Substitutions in a nanobody directed at a probable molybdenum cofactor guanylyltransferase

A phenylalanine, set beside an asparagine on a short helix, is the most distinctive residue of the site considered here. The target is a probable molybdenum cofactor guanylyltransferase from Weeksellaceae, and the binder is a 120-residue nanobody (VHH). All structures and effects come from computation, and none is measured experimentally.

Target sequence: MKTYILSGGKSSRMGTDKGLVLLHQKPLVSYLIETLQNIAQEIKIIAHEPGYLNFNLPVIQDYYPEKGPLGGIFTALRDAKSDCLVISVDTPFISANHFIKMMEAHQENQLTLAFSDTKMYPLFGIYPHQIITQVEKSIQQNKLKLMDFLDGNSYQKVDFNFSMLEKMNINTFEELKTAEKILENGN

Starting nanobody: DVQLVESGGGLVQAGGSLGLSCAASGTILSLGLVGWYRQAPGKQREMVATSFSGRYIYYADSAKGRFTISRDNAKNTVYLQMNSLKPEDTAVYYCNYELYSLDGGKTEYWGQGTQVTVSS

Modelled complex:
């Protein structure tokens, strides 16, 4: 399946590119790339920072810049011209088995979203190409809240039991240090 | 109080080689994205080669196969080896260091540049 890594962009703390932050001497995005490289058909990165060029993968800039996660999803659908998997650098430790389960659960033309402990992970999902016009309309109307868009669409849920590491959304220096310790202790 | 000091620029004949170095103080280069940019007269500054943790390396198309970025972490220094130089490589070469943090965003440092001139 064509797979698109979203860099996260401007969501927190002055719009830093979270995927380029180092954890255990490796950029966060590299953890996703290493997990996906043997299971994804194609991997592309949707980002603006030139630092993403360092991973020898295609880097695509948003077609509609500064439009939040819907902008990234539109860019992925436009490039893929098919259903595609979207994954955020915010959850860099999602395991290969979970990506495989998502791909196995997917039915053509169906929006498929990951859940764990009743929490939706909208940026771990398979987005059907057929919704591209609806996504574009939402962007053009400046309706940028991803949850509002998803509430207006039917979707298949895939339930997971994420480990502490897998569900870790790294947003602070302290969370980064916690993840570092887990990786050291987990071998 | 970060300082980046480039050295190794100069005049060289076409087909020749030149090595640049960038020594850092006030920061640790291995904690971020370090690289080389250049600016020719009348042109915009362009990325030449960058290194993330020494493991993830990028070269611009104009540099591939001719230039090599490397680093010495013990000396806190990054290098650019330039081979098979052409007159179009004539530019001021800048060392750049970018630190990405969750709390402070992107912090960016530049050296003052070193002139490279390639004569035909």

Numbering runs sequentially along each chain and follows no antibody scheme. Initially, the binder's CDR2 loop lies across target Leu22, Pro27, Asn54 and Phe55, while CDR3 reaches target residues 16–21, Glu49 and 171–176. Every substitution is in the binder, and each mutant is compared with the reference, the best design up to that point.

1. After L33V+S101V, predicted binding is reduced. In the reference, CDR1 Leu33 grazes target Gly51 and Asn54, and the backbone of CDR3 Ser101 hydrogen-bonds to target Thr16. The mutant cannot be placed reliably on the target, so its contacts are unknown and neither valine can be singled out.

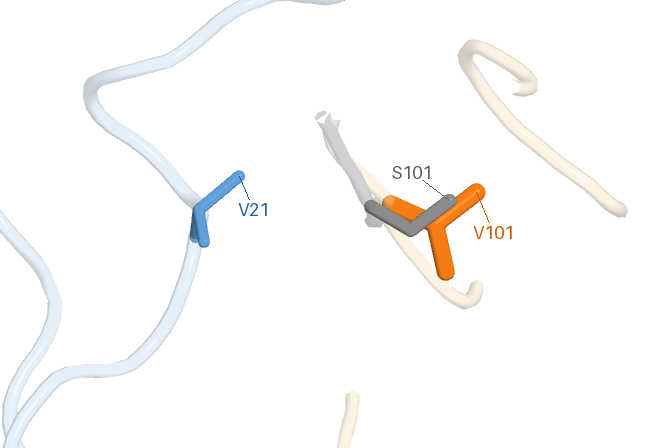
S101V near target Val21, with the old side chain in gray, the new one in orange and target residues in blue. Each close-up shows one of several predicted models, with close polar atoms joined by dashes; the text follows the consensus of the predictions, so the two can differ.

2. Against the reference, E98I is predicted to win on binding. CDR3 Glu98 holds its negative charge close to target Glu49, whereas isoleucine is uncharged and only brushes that residue. Relief of repulsion is the likely benefit, even though binder Tyr100 and Leu102 give up packing on target Val21 and Lys18, respectively. E98I is carried forward.

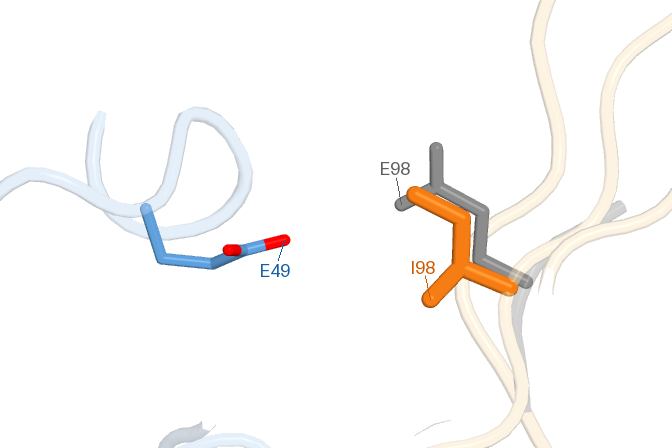
E98I beside target Glu49.

3. The G104E mutant is expected to bind more tightly than the reference. CDR3 Gly104 skims target Thr16 and Asp17, and the glutamate makes no persistent contact. The effect may be indirect, perhaps through a less flexible loop: binder Tyr100 regains target Val21, and binder Ser101 makes its backbone hydrogen bond to target Thr16. G104E joins the reference.

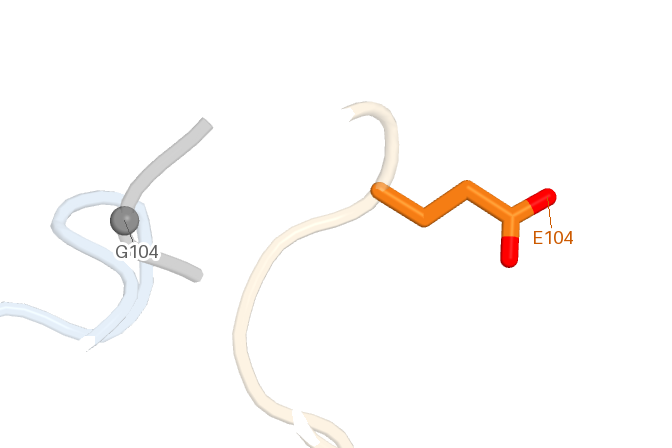
G104E, with the old binder laid onto the new pose and no target residue near enough to draw.

4. Y56S+D103L weakens modelled binding. CDR2 Tyr56 lies against target Pro27, Ser30, Asn54 and Phe55, of which the small serine reaches only Asn54. CDR3 Asp103 packs on target Phe173 and hydrogen-bonds to its backbone, but leucine lacks a polar side chain and hardly meets it. Either loss could be responsible.

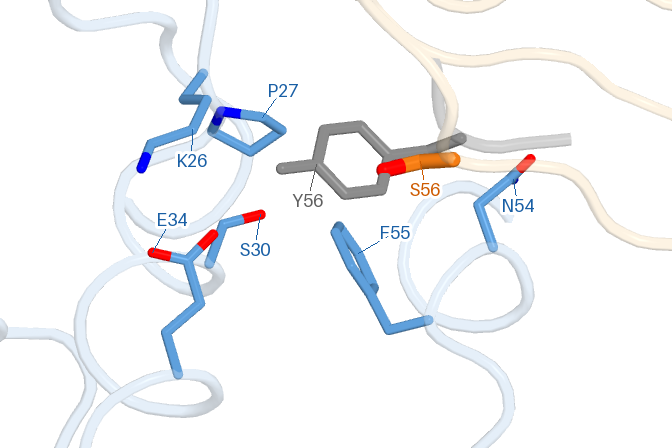
Y56S among target Pro27, Ser30, Asn54 and Phe55.

5. The D103W+G105Q change hurts predicted binding. Tryptophan still rests on target Phe173 but forfeits the hydrogen bond made by binder Asp103. Nearby in CDR3, glutamine loses the backbone bond from Gly105 to target Thr16 and only grazes target Met14 and Gly15. The added bulk apparently fails to repay these polar contacts, and the reference stands.

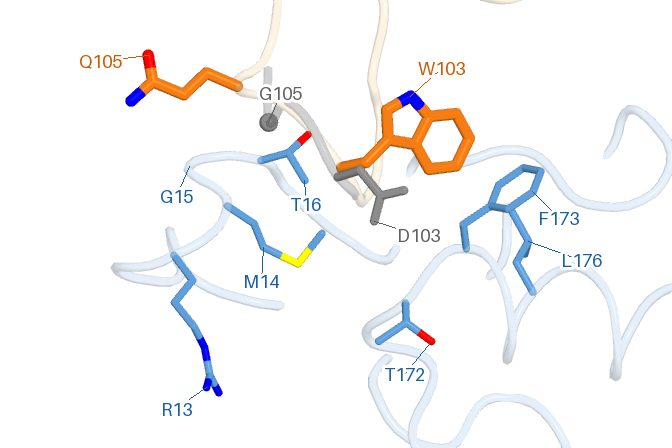
D103W+G105Q with target Met14, Gly15, Thr16 and Phe173.

6. After Y56F+G105D, computed binding is essentially unchanged. Phenylalanine keeps the tyrosine's packing and adds contact with target Lys26 and a backbone hydrogen bond to target Asn54. Aspartate trades the bond between binder Gly105 and target Thr16 for glancing contact with target residues 13–16. The substitutions may each be neutral or may offset one another, and neither is kept.

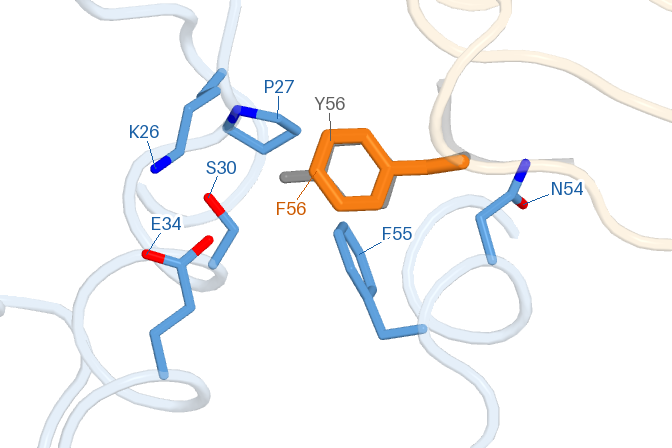
Y56F with target Lys26, Pro27, Ser30, Asn54 and Phe55.

7. Against the reference, S101Q+K106Y is predicted to lose by a wide margin, and no dependable bound structure emerges. CDR3 Lys106 forms a salt bridge with target Glu49 that tyrosine cannot reproduce, and glutamine adds bulk where binder Ser101 meets target Thr16. Both mutants at position 101 lack a reliable pose, but each carries a second substitution.

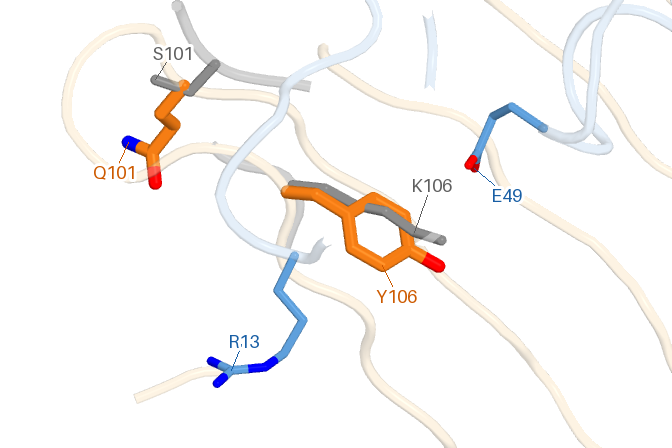
S101Q+K106Y laid onto the earlier design's pose, with target Arg13 and Glu49.

8. The F52K mutant is expected to bind far more weakly than the reference. CDR2 Phe52 sits on a nonpolar patch formed by target Leu20, Leu22 and Pro27. With lysine the complex cannot be modelled with confidence, plausibly because a charge is costly to bury against these side chains.

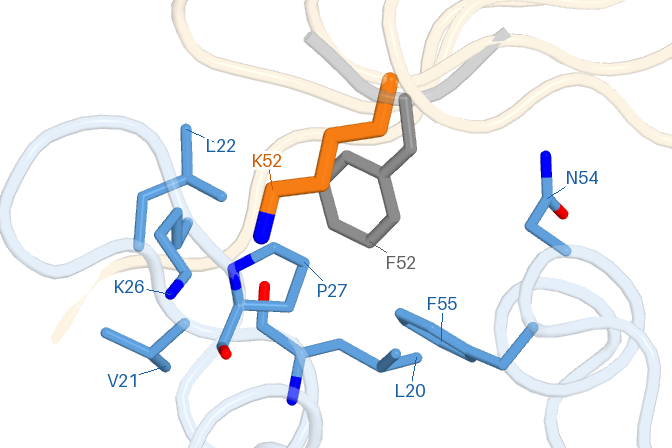
F52K laid onto the earlier design's pose, with target Leu20, Leu22, Lys26 and Pro27.

9. S30R leaves modelled binding about where it is. The binder's Ser30, in CDR1, only skims target Leu22, and arginine adds an equally faint contact with target Gln25, as expected at the rim of an interface. The backbone bonds from binder Ser101 and Gly105 to target Thr16 disappear at no evident net cost. Serine is retained.

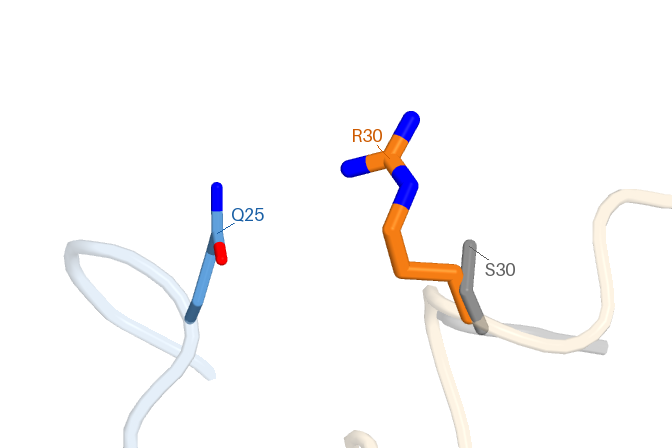
S30R near target Gln25.

10. The S30G+L33I change hurts predicted binding severely. In CDR1, glycine grazes target Leu22 as the serine does, and isoleucine packs on target Gly51 as the leucine does, so local contacts do not explain the drop. Binder Asp103 loses its hydrogen bond to target Phe173, which may signal a wider shift of the nanobody.

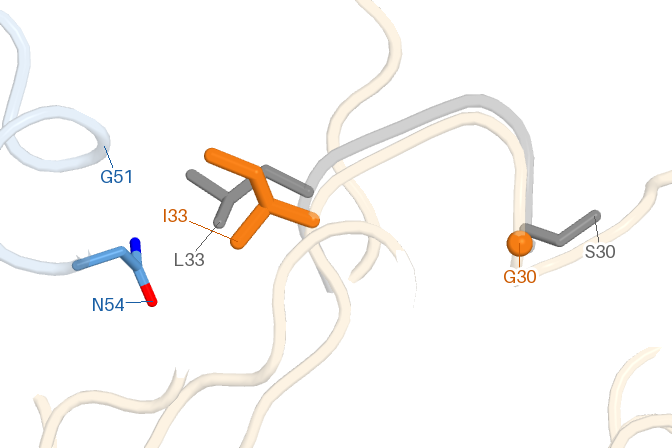
S30G+L33I with target Gly51 and Asn54.

11. After F52S+Y56S, computed binding is greatly reduced, and the mutant has no trustworthy pose. Together the two CDR2 rings cover the target from Leu20 and Leu22 across Pro27 to Phe55. Two small polar side chains would presumably leave much of this surface uncovered.

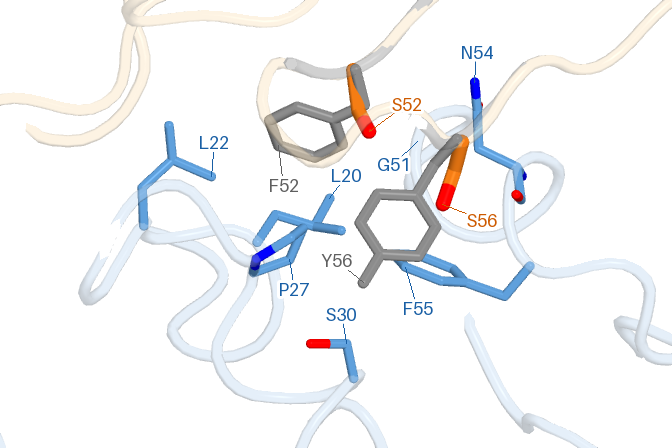
F52S+Y56S laid onto the earlier design's pose, with target Leu20, Leu22, Pro27, Asn54 and Phe55.

12. Against the reference, Y56V is predicted to lose heavily. Valine keeps target Asn54 and Phe55 but falls short of target Pro27 and Ser30, and framework Met47 of the binder loses target Pro50. This single substitution suggests that a nonpolar side chain is insufficient at position 56 without the reach of a ring.

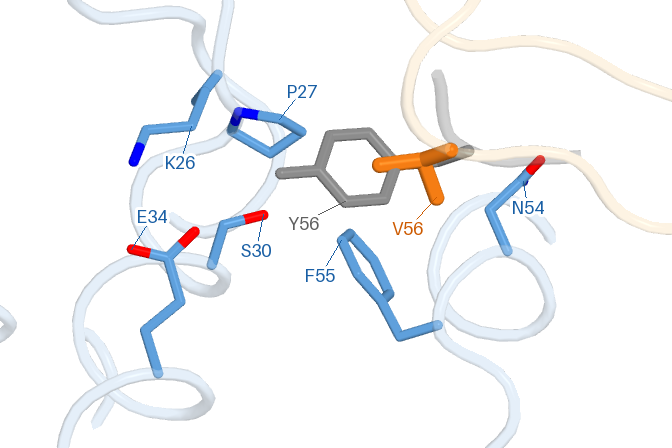
Y56V among target Pro27, Ser30, Asn54 and Phe55.

13. The Y56I mutant is expected to bind more weakly than the reference, though the loss is smaller than with valine. Isoleucine reaches target Pro27, Asn54 and Phe55, and its backbone hydrogen-bonds to Asn54, but it misses target Ser30. A branched chain seems to fill this space less well than a flat ring, and tyrosine stays.

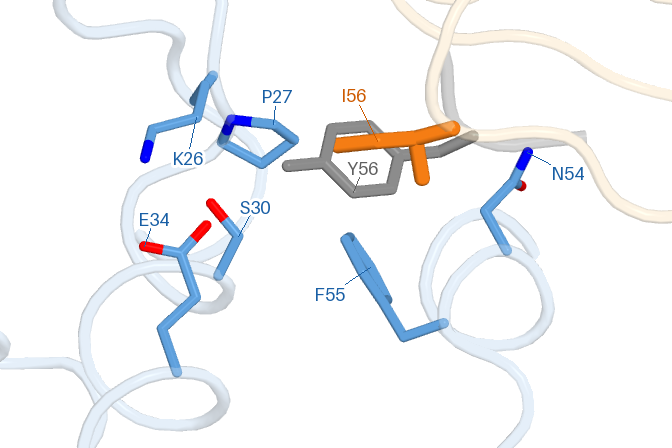
Y56I with target Pro27, Ser30, Asn54 and Phe55.

14. F52L+K106N strengthens modelled binding. Leucine lets go of target Leu20 but keeps nonpolar contact with target Leu22 and Pro27, and neighboring binder Ser53 now packs on Leu22 too. Asparagine gives up the salt bridge to target Glu49, instead packing on target Thr16 and hydrogen-bonding to both the backbone and side chain of target Asp17. These bonds are a plausible source of the gain, although neither substitution is tested alone. Both are carried forward.

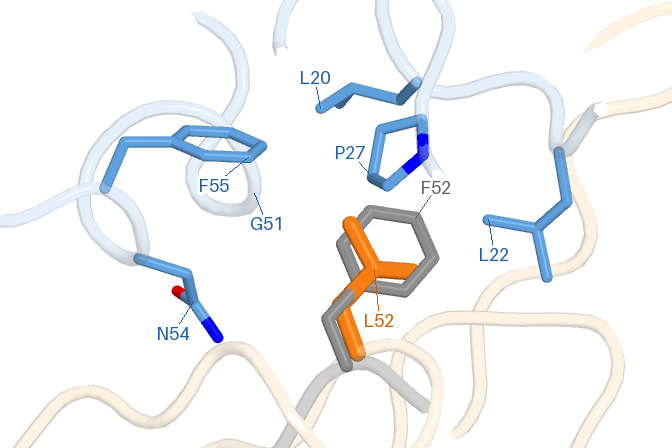
F52L with target Leu20, Leu22 and Pro27.

15. The Y56F change is roughly neutral for predicted binding. Both rings pack on target Pro27, Ser30, Asn54 and Phe55, with the same backbone hydrogen bond to Asn54. The hydroxyl therefore appears dispensable in this background, but removing it brings no advantage, and the reference is unchanged.

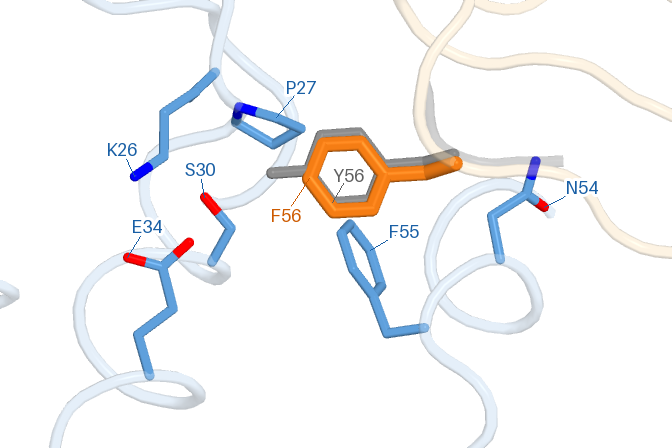
Y56F among target Pro27, Ser30, Asn54 and Phe55.

16. After G54D, computed binding is much the same. Neither glycine nor aspartate at this CDR2 position makes lasting contact with the target, which probably explains the tolerance. Binder Leu52 picks up target Phe55 without clear benefit, and the substitution is not adopted.

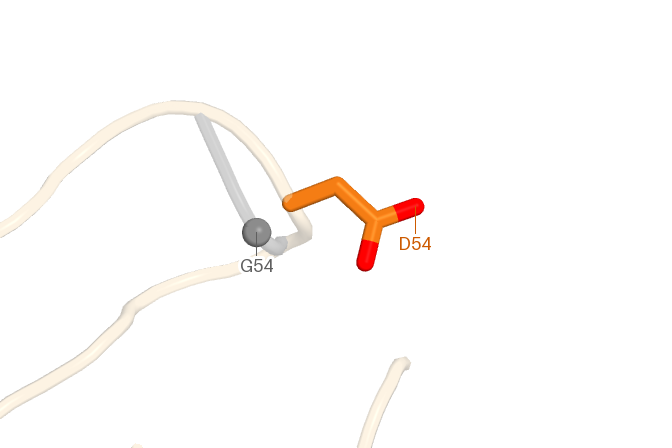
G54D, with no target residue close enough to be drawn.

17. Against the reference, R55K+Y56F is predicted to tie. CDR2 Arg55 lies near the like charge of target Lys26, whereas lysine has no consistent target contact. Phenylalanine again reproduces the tyrosine's contacts. Since Y56F alone is neutral, lysine appears to be an adequate replacement, but the reference stands.

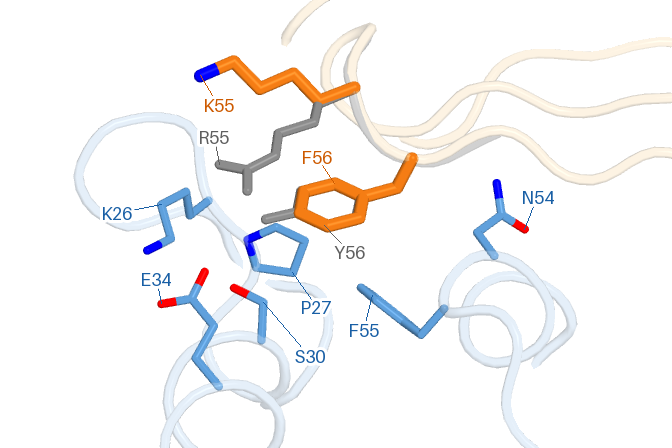
R55K+Y56F with target Lys26, Pro27, Glu34, Asn54 and Phe55.

18. The R55G mutant is expected to bind far more weakly than the reference. Glycine removes the like-charge pairing with target Lys26, yet binder Leu52, Ser53 and Met47 lose their packing on target Pro27, Leu22 and Pro50, respectively. Because lysine is tolerated without steady target contact, a long side chain here may serve to hold CDR2 in shape, a role flexible glycine would fill poorly.

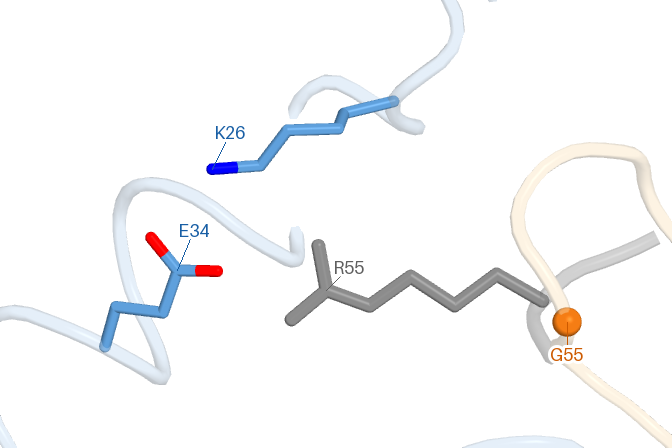
R55G near target Lys26 and Glu34.

The best design overall is mutant 14, which carries F52L+E98I+G104E+K106N. It is predicted to bind far better than the starting nanobody, and its interface is modelled with confidence.

Final nanobody: DVQLVESGGGLVQAGGSLGLSCAASGTILSLGLVGWYRQAPGKQREMVATSLSGRYIYYADSAKGRFTISRDNAKNTVYLQMNSLKPEDTAVYYCNYILYSLDEGNTEYWGQGTQVTVSS

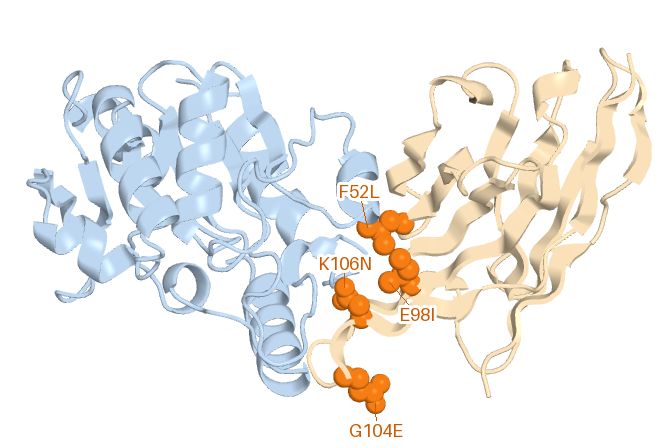
The final complex, with the target in pale blue, the binder in pale orange and side chains that differ from the start as orange spheres.

In CDR2, the predictions favor an aromatic ring, tyrosine or phenylalanine, at position 56 to span target Pro27, Ser30, Asn54 and Phe55. They also favor leucine or phenylalanine at 52 over target Leu22 and Pro27, and arginine or lysine at 55. Binder positions 30 and 54 tolerate arginine and aspartate, respectively.

In CDR3, they favor uncharged isoleucine at 98 beside target Glu49 and glutamate over glycine at 104. On the evidence of paired substitutions only, they also favor serine at 101, aspartate at 103 for the backbone of target Phe173, and asparagine at 106 for target Asp17. Binder Tyr100 covers target Asp17, Leu20, Val21 and Glu49, Leu102 reaches target Val21 and Leu176, and Tyr58 in CDR2 lies on target Leu53 and Asn54, although none of the three is varied.

The models disfavor lysine at binder position 52, small or branched side chains at 56, glycine at 55, the S30G+L33I pair and a negative charge at 98 facing target Glu49.